# Side-chain variation in a nanobody against a Sphingomonas PilZ domain-containing protein

The target was a PilZ domain-containing protein from Sphingomonas: MNPIDHETNDARFGRFAQTDRRANPRTPTALTATIRASGEVRRIKGEVADVSVEGCKVFTWGLHEGDEVWVAIAHLSPMPATVVWSREGVVGLRFKNPLHQSTVTHLGFL

The starting binder was a nanobody (VHH): QLQLVESGGGLVQPGGSLRLSCAASGFTFSGYYMAWVRQPHGKGLEYIATIGRSGDTTWYSDSVKGRFTISRDNAKNTLYLQMNSLKPEDTAMYYCARLELRGRRFEILYKGQGTQVTVSS

Structure prediction before any mutation:
Amino acid sequence: MNPIDHETNDARFGRFAQTDRRANPRTPTALTATIRASGEVRRIKGEVADVSVEGCKVFTWGLHEGDEVWVAIAHLSPMPATVVWSREGVVGLRFKNPLHQSTVTHLGFL
Amino acid sequence: QLQLVESGGGLVQPGGSLRLSCAASGFTFSGYYMAWVRQPHGKGLEYIATIGRSGDTTWYSDSVKGRFTISRDNAKNTLYLQMNSLKPEDTAMYYCARLELRGRRFEILYKGQGTQVTVSS
Repeated sequence: MNPIDHETNDARFGRFAQTDRRANPRTPTALTATIRASGEVRRIKGEVADVSVEGCKVFTWGLHEGDEVWVAIAHLSPMPATVVWSREGVVGLRFKNPLHQSTVTHLGFL
Repeated sequence: QLQLVESGGGLVQPGGSLRLSCAASGFTFSGYYMAWVRQPHGKGLEYIATIGRSGDTTWYSDSVKGRFTISRDNAKNTLYLQMNSLKPEDTAMYYCARLELRGRRFEILYKGQGTQVTVSS
């Protein structure tokens, strides 16, 4: 139990009160990914949970650890990647060629 | 403040159908992955279906794949589970859960009080 009621009604009036970002930060935009396993023509869709220069986490299904895939995030061209883990509907992909940081930053604004 | 309120459970015959609903309030519903989880009497929680923030991507456990459909209406802050072809082994308390992906796994940070589904002749 971690009560905060000792300052709740005035928590927004101290340093943090009305300087916070708005009580409701902007909801993150859902990025779509399209993934094709090497040797297959079928594409599957997924939702990108996060992305970095080295890889991404994608909510999707039908992929297994060790799979070699081509992944297209949003409007980007397909890139080769490896599924490094798969758990409960989420896969971790490692890009064979790291993204440029400017690309990752751009995707974070979408 | 934050609330997840499940409804739609009940007693149904094998082969029957039910539709569960979960009303969410107190948070930005569209910003979170959501799941239905269930707990058969005397057993642990089982993830049965997960849905992405937009509702376009879903995951199902093998035990329900093809029979259950998870969906969400972000305008109404409501999560749904359509359950068809119900079996006695689907008997459980069903919970709506707000998820957070931490590391490599979804964690249940909040769940409702549940709605009972009983499949019996």

The site lay mainly on target strands, where Phe59, Trp85 and Val90 offered hydrophobic surface among the charged Glu47, Lys57 and Arg87. Residues are numbered sequentially along each chain, without an antibody numbering scheme. All structures and binding outcomes were predicted by computer, and none was measured. Each trial applied one or more swaps to the working design, the best variant up to that point, and was judged against it.

## The binding loops and neighbouring framework

The first trial, Arg53Lys + Arg104Thr, replaced two binder arginines. Arg53 lay against target Glu47, forming a salt bridge and a backbone hydrogen bond with it, and also hydrogen-bonded to the backbone of target Val48. Arg104 rested on target Trp85. Computed binding fell sharply, and no reliable pose emerged. Lysine keeps the charge but may not reproduce arginine's hydrogen bonds, although the two swaps' effects could not be separated.

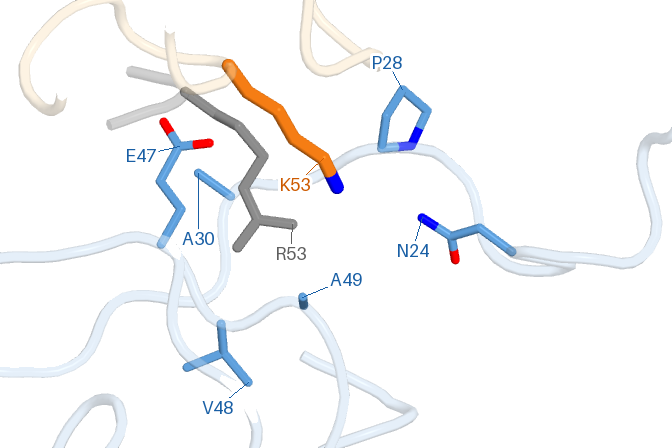
Arg53Lys is shown near target Glu47 and Val48, with the old side chain gray, the new one orange and target residues blue. The close-ups each come from a single predicted structure, whose polar contacts are dashed; the text counts only contacts that most of the models share.

Ile51Leu altered a binder residue that only grazed target Phe59. The variant was a poorer predicted binder, and its placement was uncertain. So marginal a contact did not explain the loss; isoleucine's shape may have mattered within the nanobody itself.

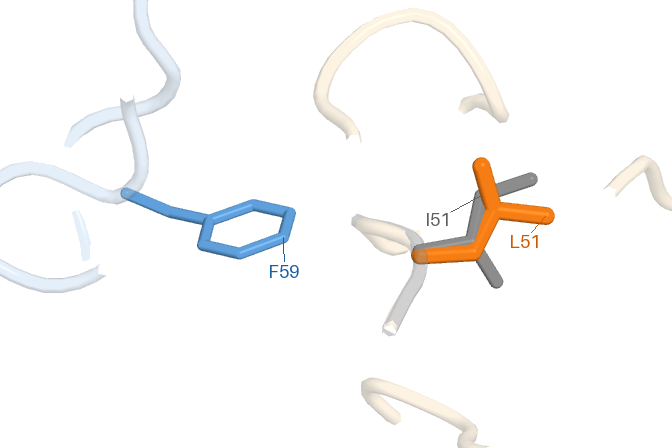
Ile51Leu is shown beside target Phe59.

Arg104Leu changed only the binder's contact with target Trp85. The modelled interaction weakened, leaving no dependable picture of the new contacts. Leucine can pack against an indole ring, so arginine apparently supplied something beyond hydrophobic surface, perhaps reach or charge.

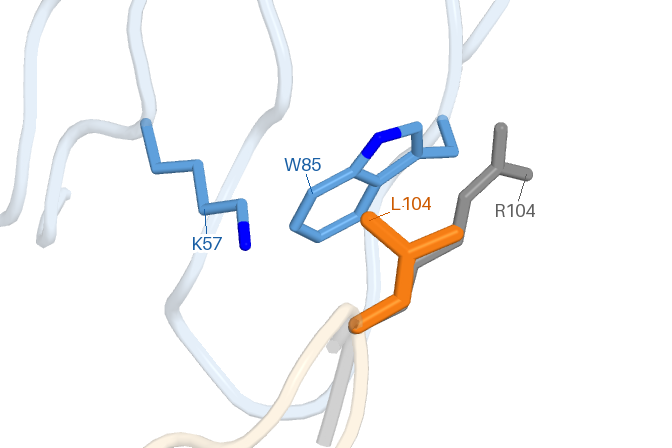
Arg104Leu is shown with target Lys57 and Trp85.

In Arg53Thr + Arg104Phe, a short polar residue replaced the partner of target Glu47 and Val48, and a ring replaced the partner of target Trp85. Predicted binding was far poorer, with no settled pose. Threonine cannot form a salt bridge, a plausible cost, but the phenylalanine may also have contributed.

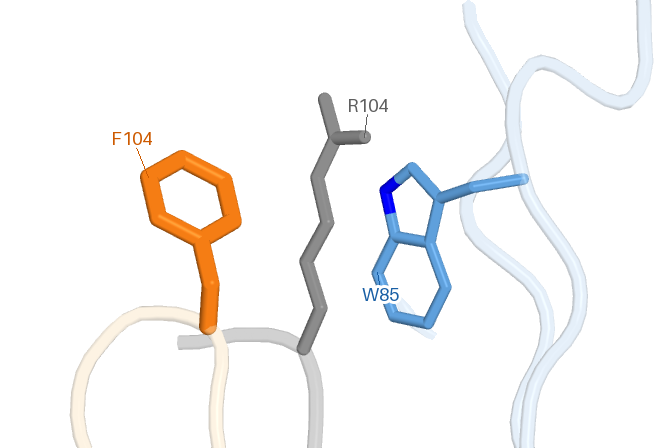
Arg104Phe is shown beside target Trp85.

Arg105Asp reversed the charge of a binder residue lying against the likewise positive target Arg87. Computed binding went down, and the complex could not be modelled with confidence. Charge pairing alone would have suggested a gain, so the original contact did not explain this result.

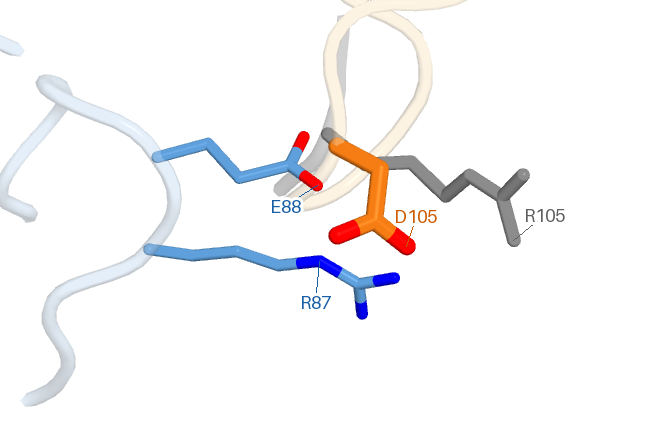
Arg105Asp is shown with target Arg87 and Glu88.

## The surface around target Phe59

Binder Trp59 covered target Phe59, Glu88 and Gly89 before the swap Trp59Lys. The modelled interaction became weaker, and the lysine's contacts could not be established. Any attraction to Glu88 probably failed to compensate for losing a broad aromatic surface.

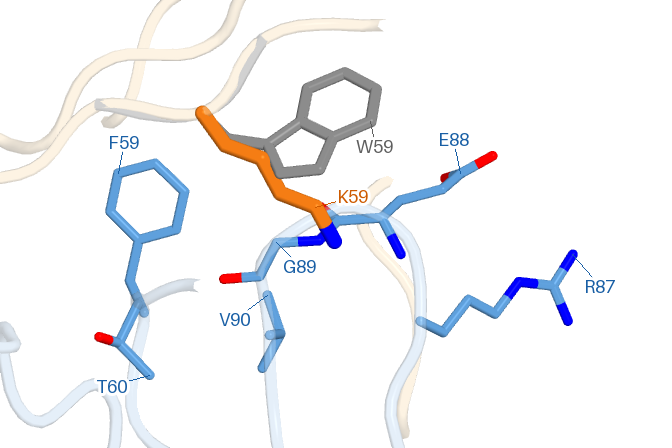
Trp59Lys is shown among target Phe59, Glu88 and Gly89.

Tyr33Phe removed the hydroxyl from a binder residue that hydrogen-bonded to target Glu47 and lay against both it and target Phe59. This gave a far better predicted binder, which became the working design. In a shifted pose, Phe33 lost the hydrogen bond, kept both packing partners and added target Ala49, while binder Arg105 no longer rested on target Arg87. A wholly nonpolar ring may have fitted this patch better, since burying a hydroxyl can cost more than its hydrogen bond returns.

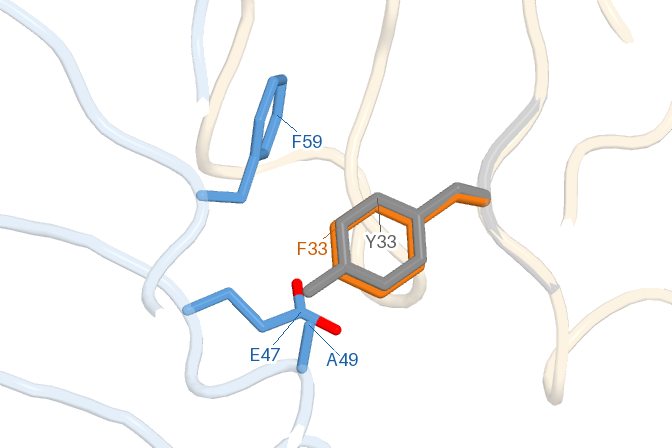
Tyr33Phe is shown with target Glu47, Ala49 and Phe59.

Thr58Ala trimmed a binder residue in glancing contact with target Phe59 and Trp61. Computed binding rose, and the swap was carried forward. The pose moved, but alanine touched the same residues just as lightly, leaving the gain unexplained by direct contacts.

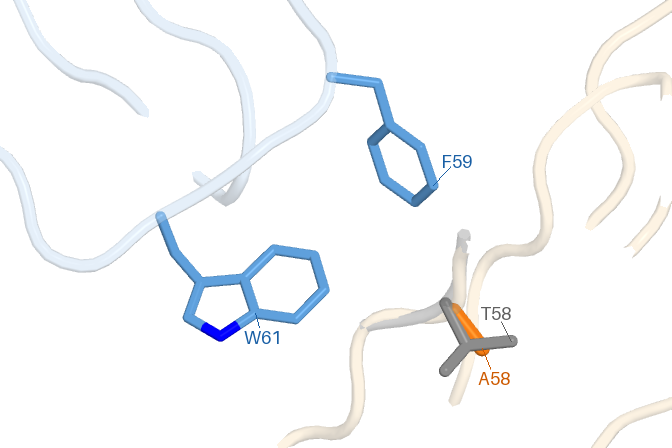
Thr58Ala is shown beside target Phe59 and Trp61.

Phe33Pro + Leu101Glu replaced the binder ring lying on target Glu47, Ala49 and Phe59, together with the leucine lying on target Lys57 and Val90. The modelled interaction was much weaker, and no trustworthy pose remained. Proline removes the aromatic surface and constrains the backbone, while glutamate would bring charge close to a valine. Either could have been responsible.

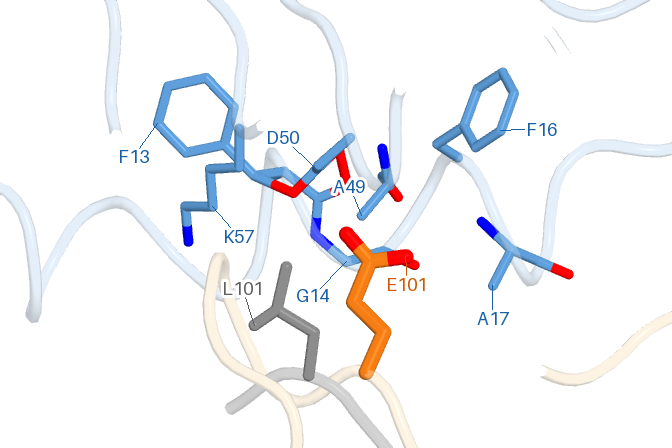
Leu101Glu is shown near target Ala49, Asp50 and Lys57.

## Loop contacts with target Trp85, Glu47 and Val90

Arg104Val shortened a binder side chain that by now touched both target Trp85 and the like-charged Arg87. Predicted binding declined. Valine retained both contacts in an altered pose, and removing the possible repulsion brought no net benefit. As with leucine, this suggested a preference for a long or positive side chain.

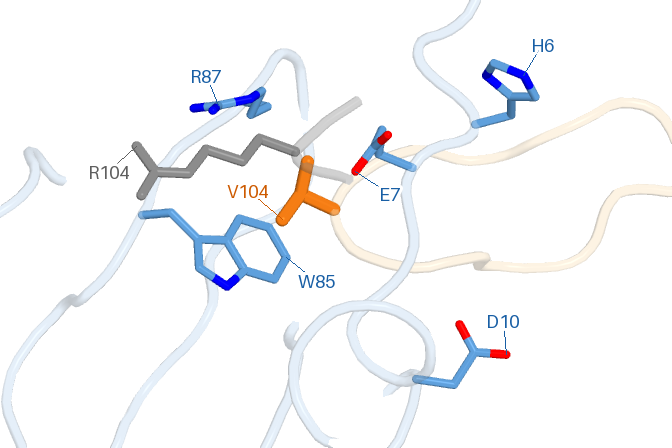
Arg104Val is shown with target Trp85 and Arg87.

Arg53Leu changed only the binder arginine bonded to target Glu47 and Val48. The result was a much poorer predicted binder that could not be placed reliably. Leucine offers neither charge nor side-chain hydrogen bonds, so this single swap pointed to the importance of that polar network, consistent with the earlier paired swaps.

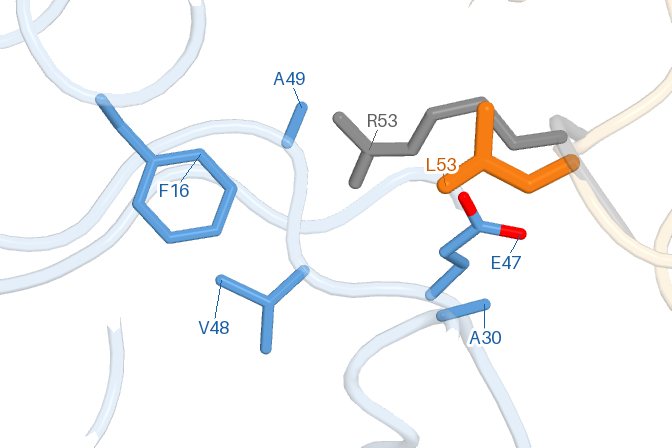
Arg53Leu is shown near target Glu47, Val48 and Ala49.

Ser54Arg placed a second arginine next to binder Arg53, where serine had only brushed target Ala30 and Glu47. Computed binding was essentially unchanged, and the working design kept serine. Arg54 lay against Ala30 and made a backbone hydrogen bond to Glu47. As the pose shifted, binder Trp59 gained contact with target Glu88, but binder Asp56 approached the similarly negative Glu47, so gains and costs may have cancelled.

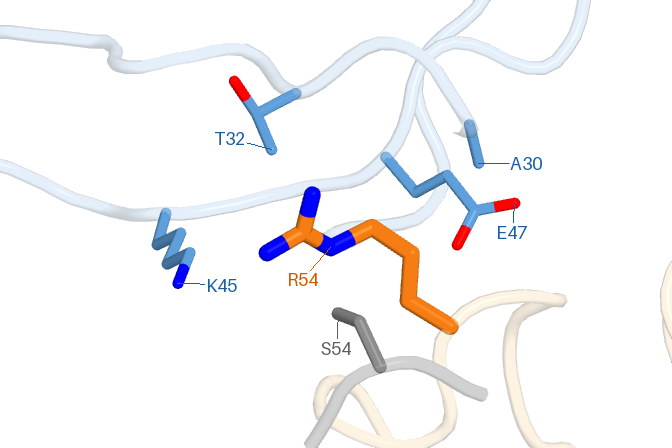
Ser54Arg is shown with target Ala30 and Glu47.

Arg53Ile + Phe106Asn removed the binder's salt bridge to target Glu47 and the ring resting on target Val90. The modelled interaction weakened greatly, and its geometry was uncertain. The loss of Arg53 could have sufficed, so the trial said little about Asn106.

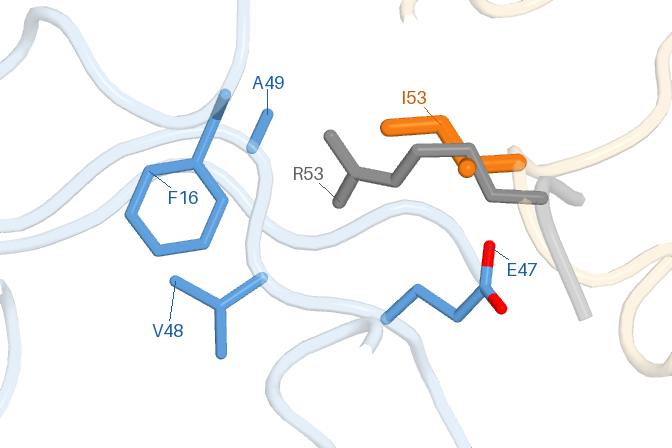
Arg53Ile is shown beside target Glu47, Val48 and Ala49.

## The hydrophobic patch and its margins

Ile51Phe introduced a ring where the binder made only faint contact with target Phe59. Computed binding dropped. The pose changed, yet the contact stayed faint, suggesting that the extra bulk disturbed the nanobody without adding useful interface.

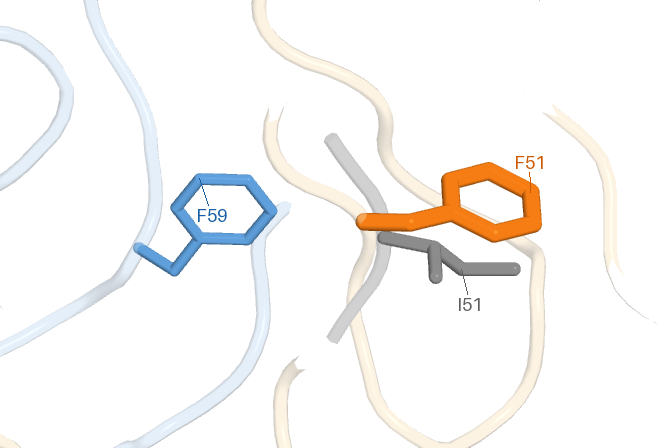
Ile51Phe is shown with target Phe59.

Phe106Tyr added a hydroxyl to the binder ring on target Val90. The variant was a far poorer predicted binder, without a well-defined pose. This nonpolar contact may have offered neither room nor a hydrogen-bond partner for the hydroxyl.

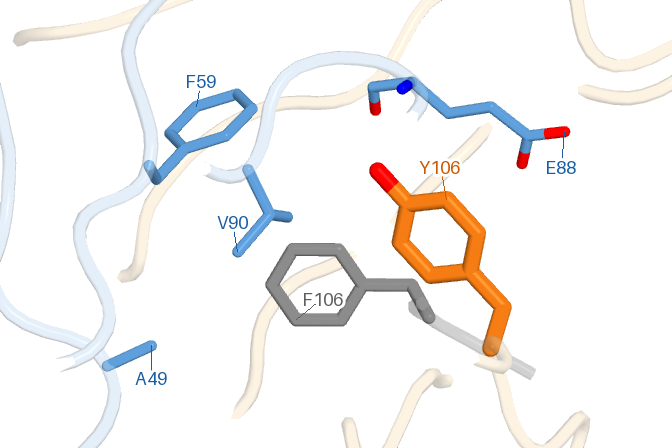
Phe106Tyr is shown near target Phe59 and Val90.

Gly31Ser + Thr57Val changed one binder residue with no persistent target contact and another that lay on target Phe59 and Trp61. The modelled interaction grew stronger, and both swaps entered the working design. In the adjusted pose, Ser31 still lacked a steady partner, whereas Val57 kept both aromatic contacts and added target Lys45 and Gly46. Replacing a hydroxyl with a methyl plausibly improved packing, though neither swap was tested alone.

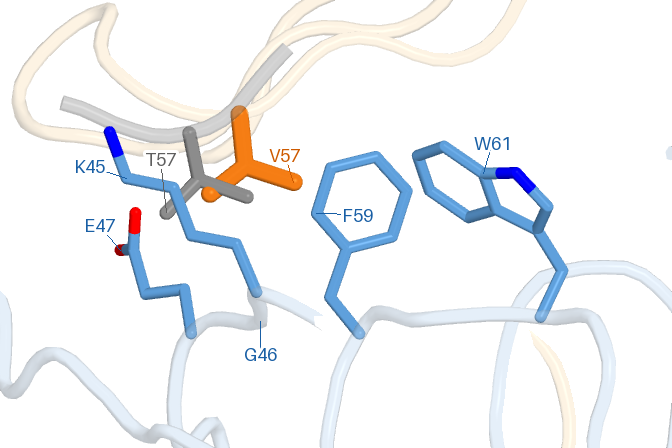
Thr57Val is shown among target Lys45, Gly46, Phe59 and Trp61.

Ile51Trp put a still larger ring at the binder position that skimmed target Phe59. Computed binding went down steeply. Tryptophan scarcely reached Phe59, although the displaced pose gave binder Ser54 hydrogen bonds to target Glu47. These contacts did not account for the loss, but the leucine, phenylalanine and tryptophan variants all fitted a structural need for isoleucine's shape.

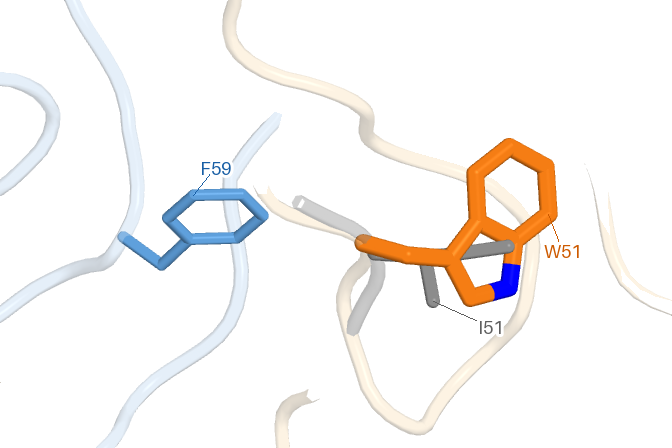
Ile51Trp is shown beside target Phe59.

Arg104Lys conserved the charge of the binder residue resting on target Trp85 near Arg87. Predicted binding stayed about level, and arginine was retained. After a shift in pose, lysine lay against both residues, its charge still close to Arg87. A long, positive side chain thus seemed sufficient where leucine and valine had fallen short.

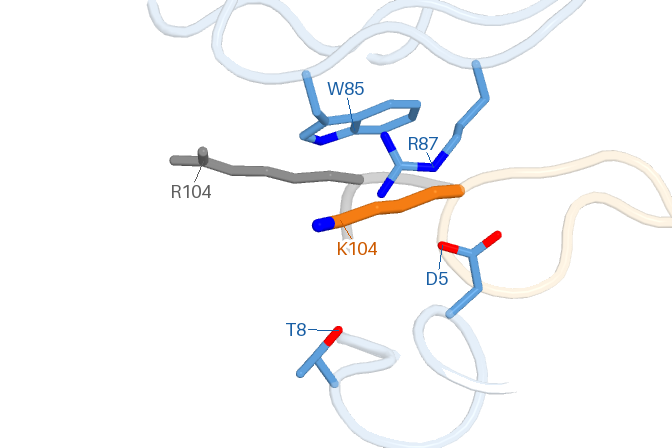
Arg104Lys is shown with target Trp85 and Arg87.

## The interface as a whole

The best design carried Gly31Ser + Tyr33Phe + Thr57Val + Thr58Ala. It was a far better predicted binder than the start, and its interface was modelled with confidence.

Its sequence was: QLQLVESGGGLVQPGGSLRLSCAASGFTFSSYFMAWVRQPHGKGLEYIATIGRSGDVAWYSDSVKGRFTISRDNAKNTLYLQMNSLKPEDTAMYYCARLELRGRRFEILYKGQGTQVTVSS

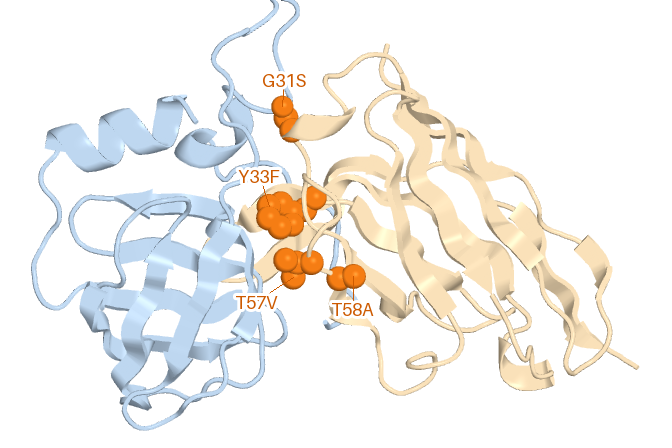
The whole complex is shown with the target pale blue, the binder pale orange and the side chains that differ from the start as orange spheres.

In this complex, binder Tyr47 also lay along target Met1 to Ile4, and binder Tyr32, Arg98 and Leu109 met target Gln18. No trial varied these positions.

Overall, the predictions favoured a largely nonpolar binder surface over target Phe59 and Val90, with phenylalanine at 33 and 106 and tryptophan at 59. Binder Val57 and Leu101 fitted that pattern, although both were tested only in paired swaps. Beside this surface, the predictions favoured arginine at 53 to engage target Glu47 and Val48, and arginine or lysine at 104 against target Trp85. Isoleucine at 51 and alanine at 58 were preferred despite little direct contact. The changes to avoid, on the computed evidence, were ring hydroxyls at 33 or 106, leucine or aromatic bulk at 51, aliphatic replacements at 53 or 104, lysine at 59 and aspartate at 105.